A nanobody against the bacterial protein GEV06_00765

The surface this nanobody covered on its target, the bacterial UPF0102 protein GEV06_00765, was built from the face of a helix, a neighbouring strand and the edge of another helix. It mixed hydrophobic side chains with arginines and glutamates. All structures and outcomes here were computed, with predicted complexes judged at their interface, and none was measured.

Target sequence: MAADPRGTLGESGEILACRELVRHGYAILERRYRTRGGEIDIVAEHRRTIVFVEVKTRRTVSFGQPAEAVTWIKRRRLRAMARDYLSHRRLGDRACRFDVVTVLWPVGQRPTIEIIENAFEADAW

Starting nanobody: QVQLQESGGGLVQAGGSLKLSCTASGLEFSILAMGWFRQIARKKREFVASISPSGSRINYLDSVKGRFIISRDDAKNTLYLQMNSLKPEDTAVYYCAAGYVSRYGFREDQVDYWGQGTQVTVSS

This is the structural model for those sequences.
């Protein structure tokens, strides 16, 4: 019942991400796929590759980058969730990768959306 | 600005027909899956029909199969629902819906844009 304060901004960012992905030839397979370890924002297919997508929405351009430690923890979680998805959908033989969609959405301005393909390696699984 | 505008609702006798329309503005209509949901008083909103962006995949609620026909006209950015052989239990507010949906179906939690709804009342 209580709304997550970040949910409204995140939902708007996810909608924009989905639109941009579809415009670039991605086919959306799942949205907000839940696993024991968390939730995958978007699972897509692009050129026969299964793509796990993380959506990052922000209001401002940031030049500070504490993201490597947080990204590392997030990467481990994403890999675990991706493995769970591939097992459940029997897609273990498919090539896969991890993409990030960034949505920079300053207050009162048009958003800027960027798809970053292969944002990190899937090698460790 | 994204808008979905429904029209064509009204009062009709059981066995009659109505055709609903939904015109979209501010959207790339051709890349969106489109659908209809309805809300019967005091119940959860339920899926009625959906049509993929290409028109190649169409799904219906079992209770409306054979009576309702969903279609889209991308040149007019318009979604249609032809409702035939209407029954009193079809009485509801009908909502136009659009989304960037999965291949596995068009669920309420995948709807990204909603219309305001149009009332359909089927008298016995």
């Amino acid at each position: 019942m209580a709304a997550d304060p970040r949910g409204t901004l995140g939902e708007s960012g996810e909608i924009l991400a989905c639109r941009e992905l579809v415009r670039h030839g991605y086919a959306i397979l799942e949205r907000r796929y839940r696993t024991r370890g968390g939730e995958i924002d978007i699972v897509a297919e692009h050129r026969r590759t299964i793509v796990f997508v993380e959506v990052k929405t922000r209001r401002t351009v940031s030049f500070g980058q504490p993201a490597e430690a947080v990204t590392w923890i997030k990467r481990r979680r994403l890999r675990a969730m991706a493995r769970d998805y591939l097992s459940h959908r029997r897609l273990g033989d498919r090539a896969c990768r991890f993409d990030v969609v960034t949505v920079l959405w300053p207050v009162g301005q048009r958003p800027t959306i960027e798809i970053i393909e292969n944002a990190f390696e899937a090698d460790a699984w | 600005q994204v808008q979905l505008q429904e029209s064509g609702g009204g009062l009709v006798q059981a066995g009659g027909s109505l055709k609903l329309s939904c015109t979209a503005s501010g959207l790339e209509f051709s890349i969106l899956a489109m659908g209809w949901f309805r809300q019967i008083a005091r119940k959860k909103r339920e899926f009625v029909a959906s049509i993929s962006p290409s028109g190649s995949r169409i799904n219906y609620l079992d209770s409306v199969k054979g009576r309702f026909i969903i279609s889209r006209d991308d040149a007019k950015n318009t979604l249609y629902l032809q409702m035939n052989s209407l029954k009193p239990e079809d009485t509801a507010v009908y909502y136009c819906a659009a989304g960037y949906v999965s291949r596995y179906g068009f669920r309420e939690d995948q709807v990204d844009y909603w219309g305001q709804g149009t009332q359909v009342t089927v008298s016995s």

Numbering runs sequentially along each chain, without an antibody scheme. In the starting design, the binder's CDR1 loop met target V22 and R23, while CDR3 supplied the rest of the interface. Each mutant was made from the baseline, meaning the best design so far, and compared with it.

As far as predicted binding went, V101->I in CDR3 was neutral. The valine had only grazed target I28, whereas the longer isoleucine rested against I28 and E30. The extra contact brought no clear benefit, and the baseline stayed.

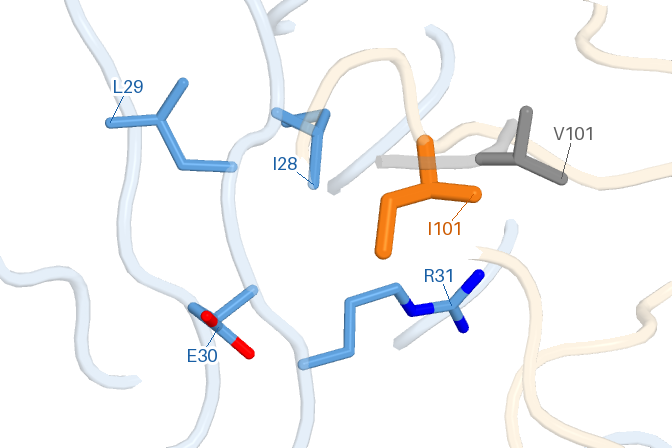
V101->I near target I28 and E30, with the old side chain gray, the new one orange and target residues blue. Dashes in these pictures mark polar contacts in a single prediction; the discussion ignores those that don't recur across predictions.

The combination of V101->I, D112->V and Y113->F was predicted to reduce affinity sharply. No reliable complex emerged. Binder D112 had lain against target I15 and formed a salt bridge with target R31, while Y113 had brushed I15. Since V101->I was tolerated alone, suspicion fell on the other two edits.

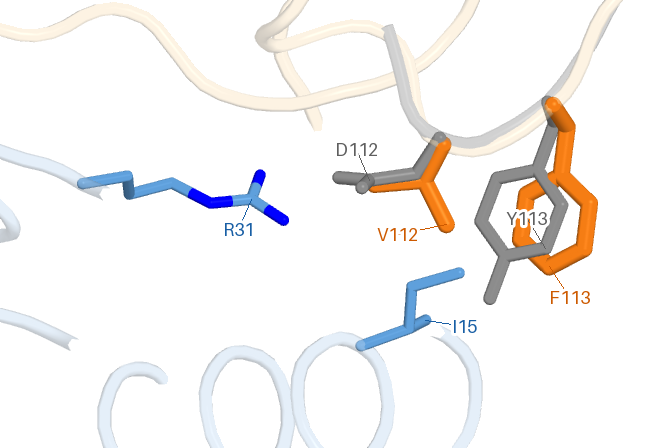
D112->V and Y113->F overlaid on the baseline pose, near target I15 and R31.

There was reason to expect that Y100->S, S102->G and D112->G together made binding much weaker. The model could not place this mutant with confidence. Binder Y100 had covered C18 and R19 on the target helix, and S102 had skimmed the strand. Smaller side chains probably removed packing, and the glycines may have loosened CDR3.

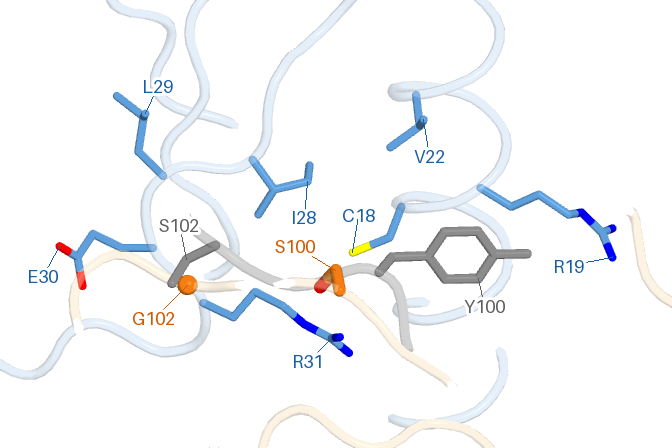
Y100->S and S102->G overlaid on the baseline pose, near target C18, R19 and I28.

The mutant with Y100->V and R103->M fell far below the baseline in predicted binding. Its pose was uncertain. Binder R103 had leaned on target L29 and paired with E45. Methionine could not make that salt bridge, and valine lacked the tyrosine's reach, so either loss might have been responsible.

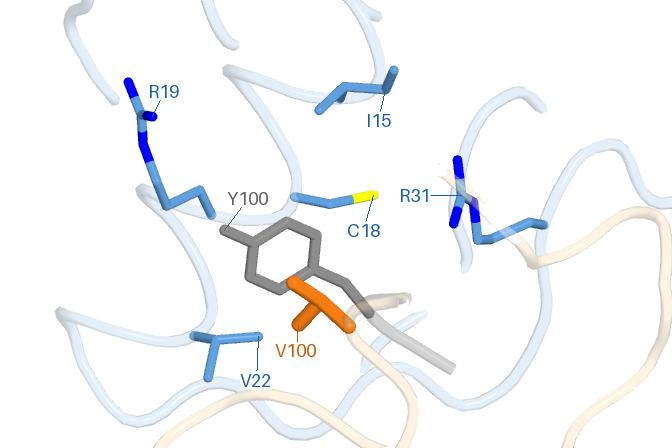
Y100->V overlaid on the baseline pose, near target C18 and R19.

With I31->V and Y100->R, the binder was expected to grip far more loosely. No convincing pose was found. The CDR1 edit trimmed a side chain that had touched target V22, while the arginine would have brought positive charge toward target R19, a plausible source of repulsion.

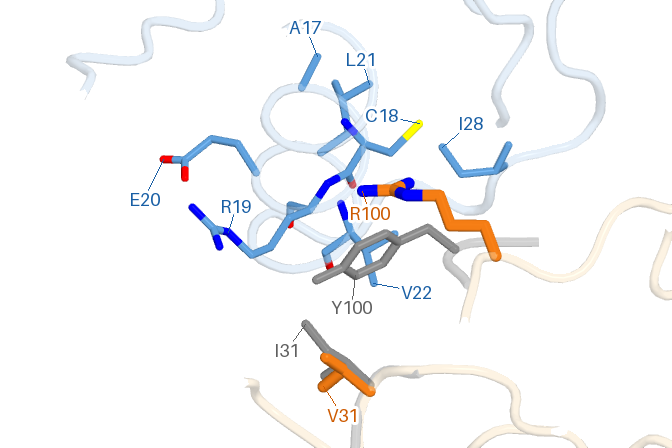
Y100->R and I31->V overlaid on the baseline pose, near target R19 and V22.

As a result of D109->Q and D112->Y, much predicted affinity was lost. The complex was again poorly defined. Binder D109 had made a backbone hydrogen bond to target R32, which glutamine could in principle keep. A bulky tyrosine beside target I15 was perhaps the greater problem, though the edits were not separated.

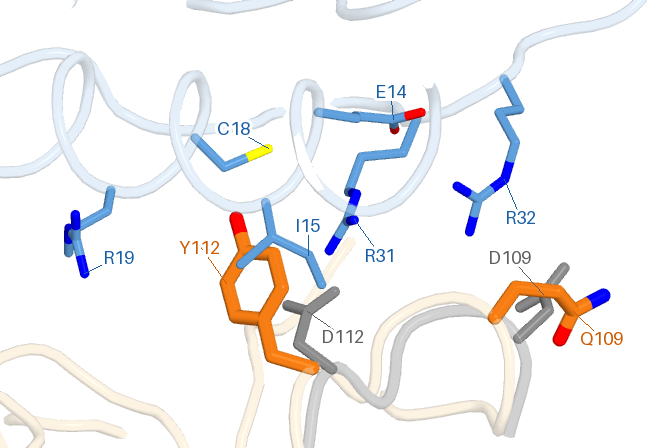
D112->Y and D109->Q overlaid on the baseline pose, near target I15, R31 and R32.

For modelled binding, I31->D with Q110->E was beneficial. Binder D31 still sat against target V22. Where Q110 had hardly reached target R31, E110 hydrogen-bonded to its backbone, as did binder R107. Meanwhile, binder E28 lost its salt bridge to target R23, and D109 its bond to R32. Added negative charge may have suited this arginine-rich surface, but neither edit could be credited alone. Both entered the baseline.

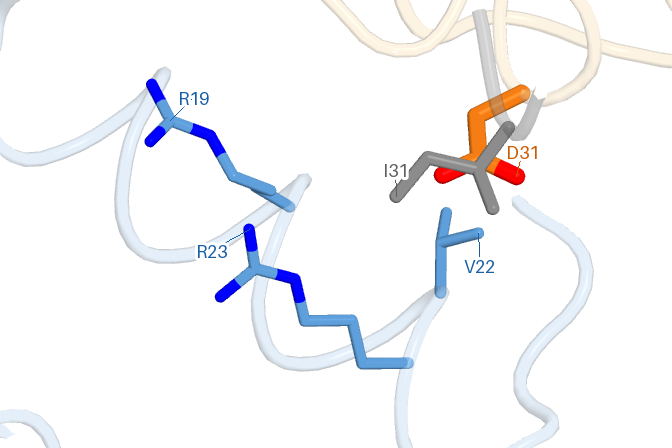
I31->D near target R19, V22 and R23.

The computed verdict on G99->S, S102->V and E110->D was affinity-enhancing. Binder V102 nestled against target A27 and made a backbone-to-backbone hydrogen bond with I28, where serine had made only glancing contact. Valine favours extended backbones, which may have helped CDR3 line up with the target strand. Binder Y113 also settled onto target I15. Position 99 had no lasting contact before or after, and the shorter D110 gave up the bond to target R31. All three edits were carried forward.

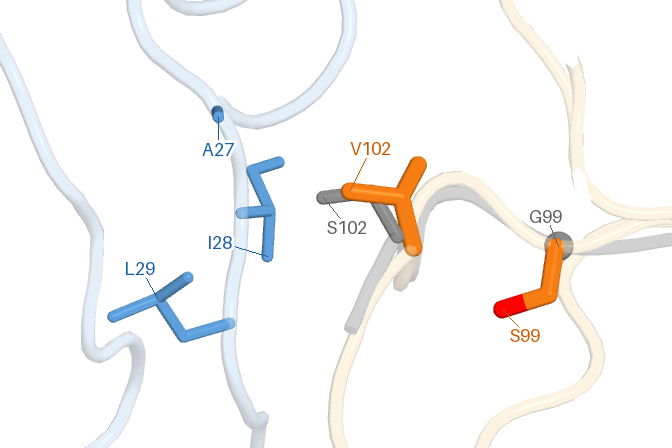
S102->V and G99->S, with target A27, I28 and L29.

There were grounds to expect much weaker binding from Y113->I. The tyrosine had rested on target I15, but isoleucine kept no steady contact, and a new hydrogen bond from binder Y100 to target R19 did not compensate. This lone edit suggested that the position needed the ring's reach, beyond mere hydrophobicity.

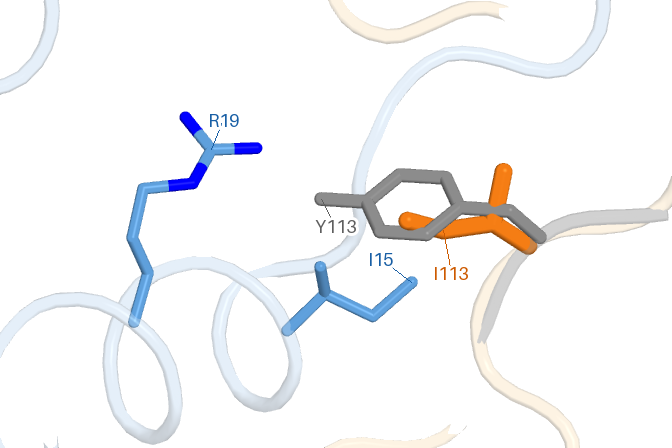
Y113->I near target I15 and R19.

The mutant carrying R107->S, D109->Q and D112->K badly underperformed the baseline in the prediction. It had no dependable pose. Binder R107 had bonded to the backbone of target R31, and D109 had by then regained its bond to R32. Serine was probably too short to replace the arginine, while lysine put a like charge where D112 had paired with target R31.

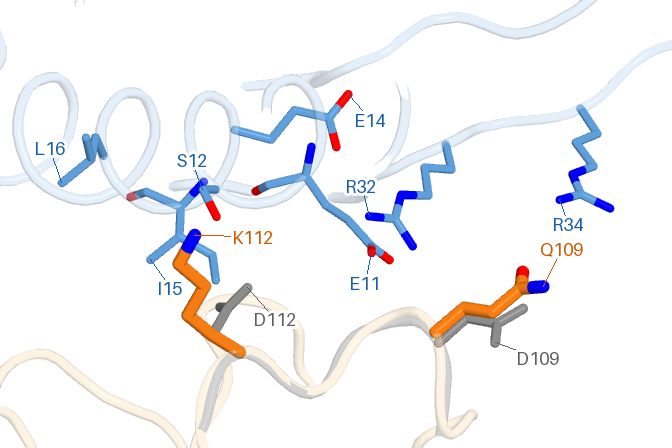
D112->K and D109->Q overlaid on the baseline pose, near target I15 and R32.

Once Y100->L and Y104->A were made, the modelled grip became far looser. The binder's placement was unreliable. Y104 had spread across target L29, E30 and R89, with a backbone-to-backbone hydrogen bond to L29. Alanine offered little of that surface, and leucine was no flat substitute for Y100, so the damage could have come from either site.

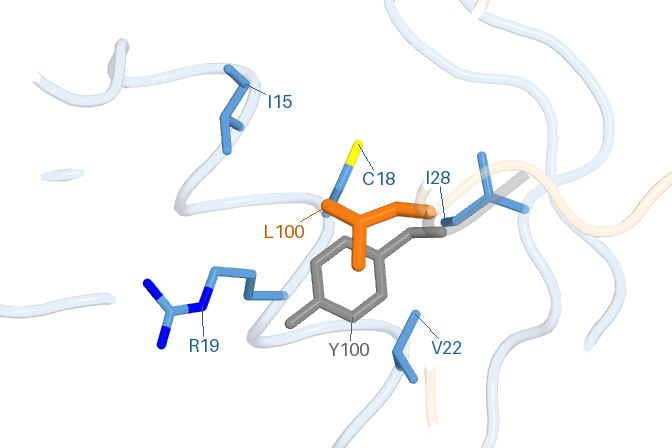
Y100->L near target C18, R19 and V22.

Y100->P cost a great deal of predicted affinity. This edit alone left no trustworthy complex. Proline removed the ring that had covered target C18 and R19 and also constrained the backbone, so lost packing and a distorted CDR3 were both possible explanations.

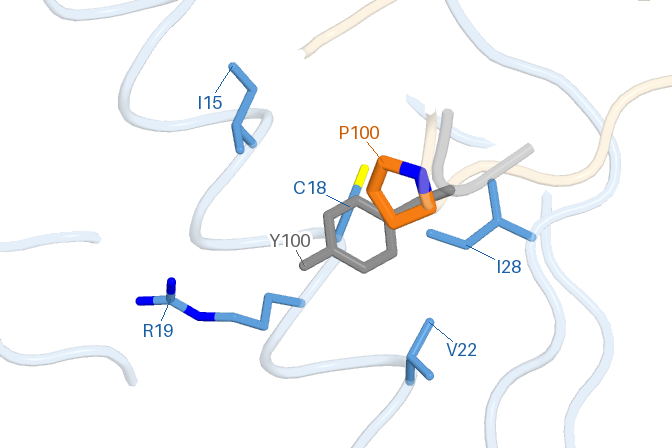
Y100->P overlaid on the baseline pose, near target C18 and R19.

In terms of predicted binding, Y104->D with D112->M was neutral. The pose shifted, binder D104 held no steady contact, and binder R103 moved close to the like-charged target R89. Methionine gave up the salt bridge but lay against target I15, C18 and R31. That packing may have offset the lost tyrosine, which was evidently not indispensable. The baseline was kept.

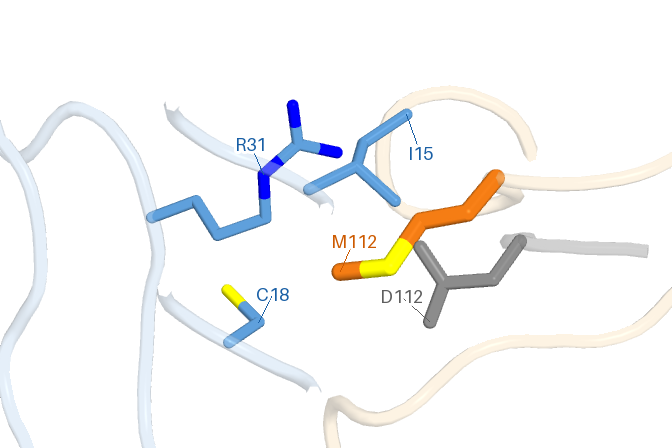
D112->M near target I15, C18 and R31.

The prediction for Y100->F, Y104->K and D110->N was strongly affinity-reducing. No pose could be trusted. Phenylalanine kept the ring at 100 but dropped its hydroxyl, lysine would have approached the positive target R89, and asparagine removed a negative charge near target R31. The cause could not be pinned on any one edit.

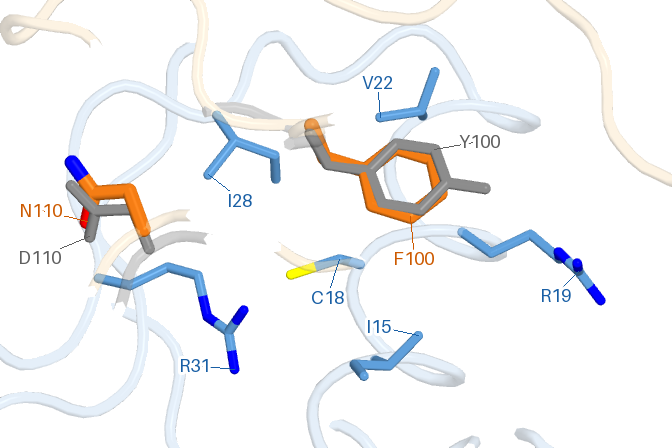
Y100->F and D110->N near target C18, R19 and R31.

There was reason to expect stronger binding from D112->A. Alanine kept the contact with target I15 while surrendering the salt bridge to R31, and binder D110 gained a backbone hydrogen bond to that arginine. The cost of burying a carboxylate beside hydrophobic I15 may have outweighed the bridge. Earlier failures involving this position therefore could not simply be blamed on the lost charge. This mutant became the baseline.

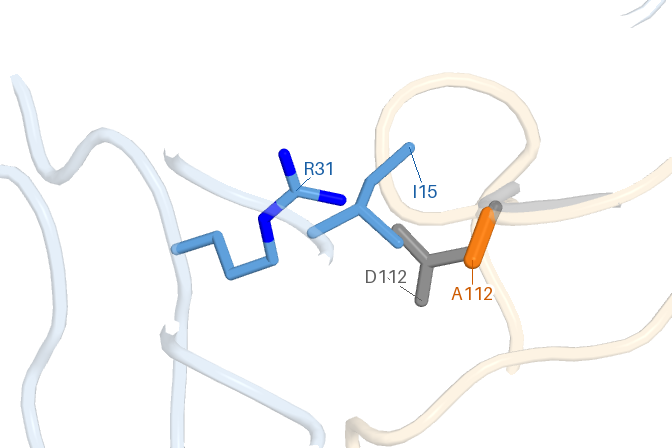
D112->A near target I15 and R31.

The mutant with D31->F, Y100->H and Y104->L trailed the baseline by a wide margin in predicted binding. Its complex was uncertain. Phenylalanine added bulk beside target V22, histidine offered a smaller, more polar ring to C18, R19 and V22, and leucine replaced the ring over L29, E30 and R89. Their separate effects remained unknown.

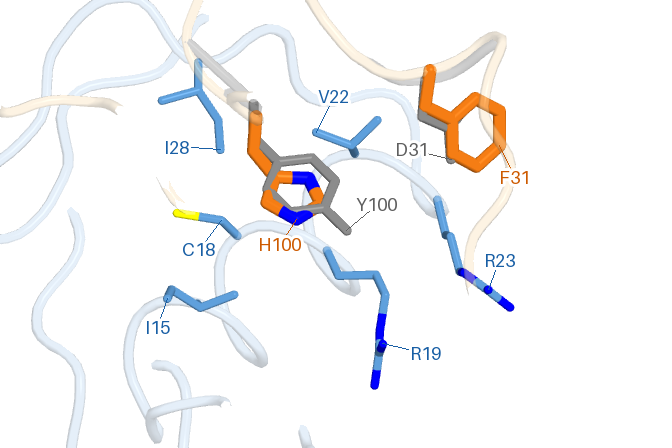
Y100->H and D31->F overlaid on the baseline pose, near target C18, R19 and V22.

The best design overall was the D112->A mutant, with a confidently modelled interface and far better predicted binding than the start. Its net edits were I31->D, G99->S, S102->V, Q110->D and D112->A.

Final nanobody: QVQLQESGGGLVQAGGSLKLSCTASGLEFSDLAMGWFRQIARKKREFVASISPSGSRINYLDSVKGRFIISRDDAKNTLYLQMNSLKPEDTAVYYCAASYVVRYGFREDDVAYWGQGTQVTVSS

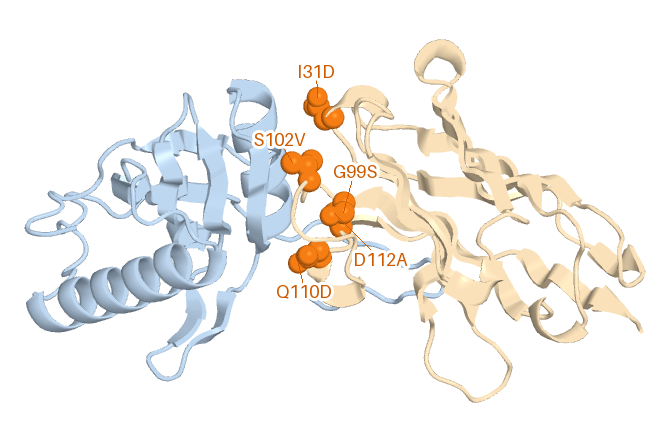
The final complex, with the target pale blue, the binder pale orange and side chains that differ from the start as orange spheres.

The predictions favored an interface carried by CDR3. Against the target helix, they preferred binder Y100 over C18, R19 and V22, a small nonpolar A112 against I15, and Y113 on I15 with a hydrogen bond to E11. Along the target strand, the best design had binder V101 against R31, V102 pairing backbones with I28, R103 bridging to E45, and Y104 across L29, E30 and R89, although that ring could be spared in a mutant with M112. Aspartates at binder positions 31 and 110 fitted this arginine-rich face, though neither was tested alone.

The clearest edits to avoid were proline at binder position 100 and isoleucine at 113. Every other replacement of Y100 also fared badly in the predictions, as did new positive charges near the target's arginines, but always alongside other edits, which made those warnings less certain.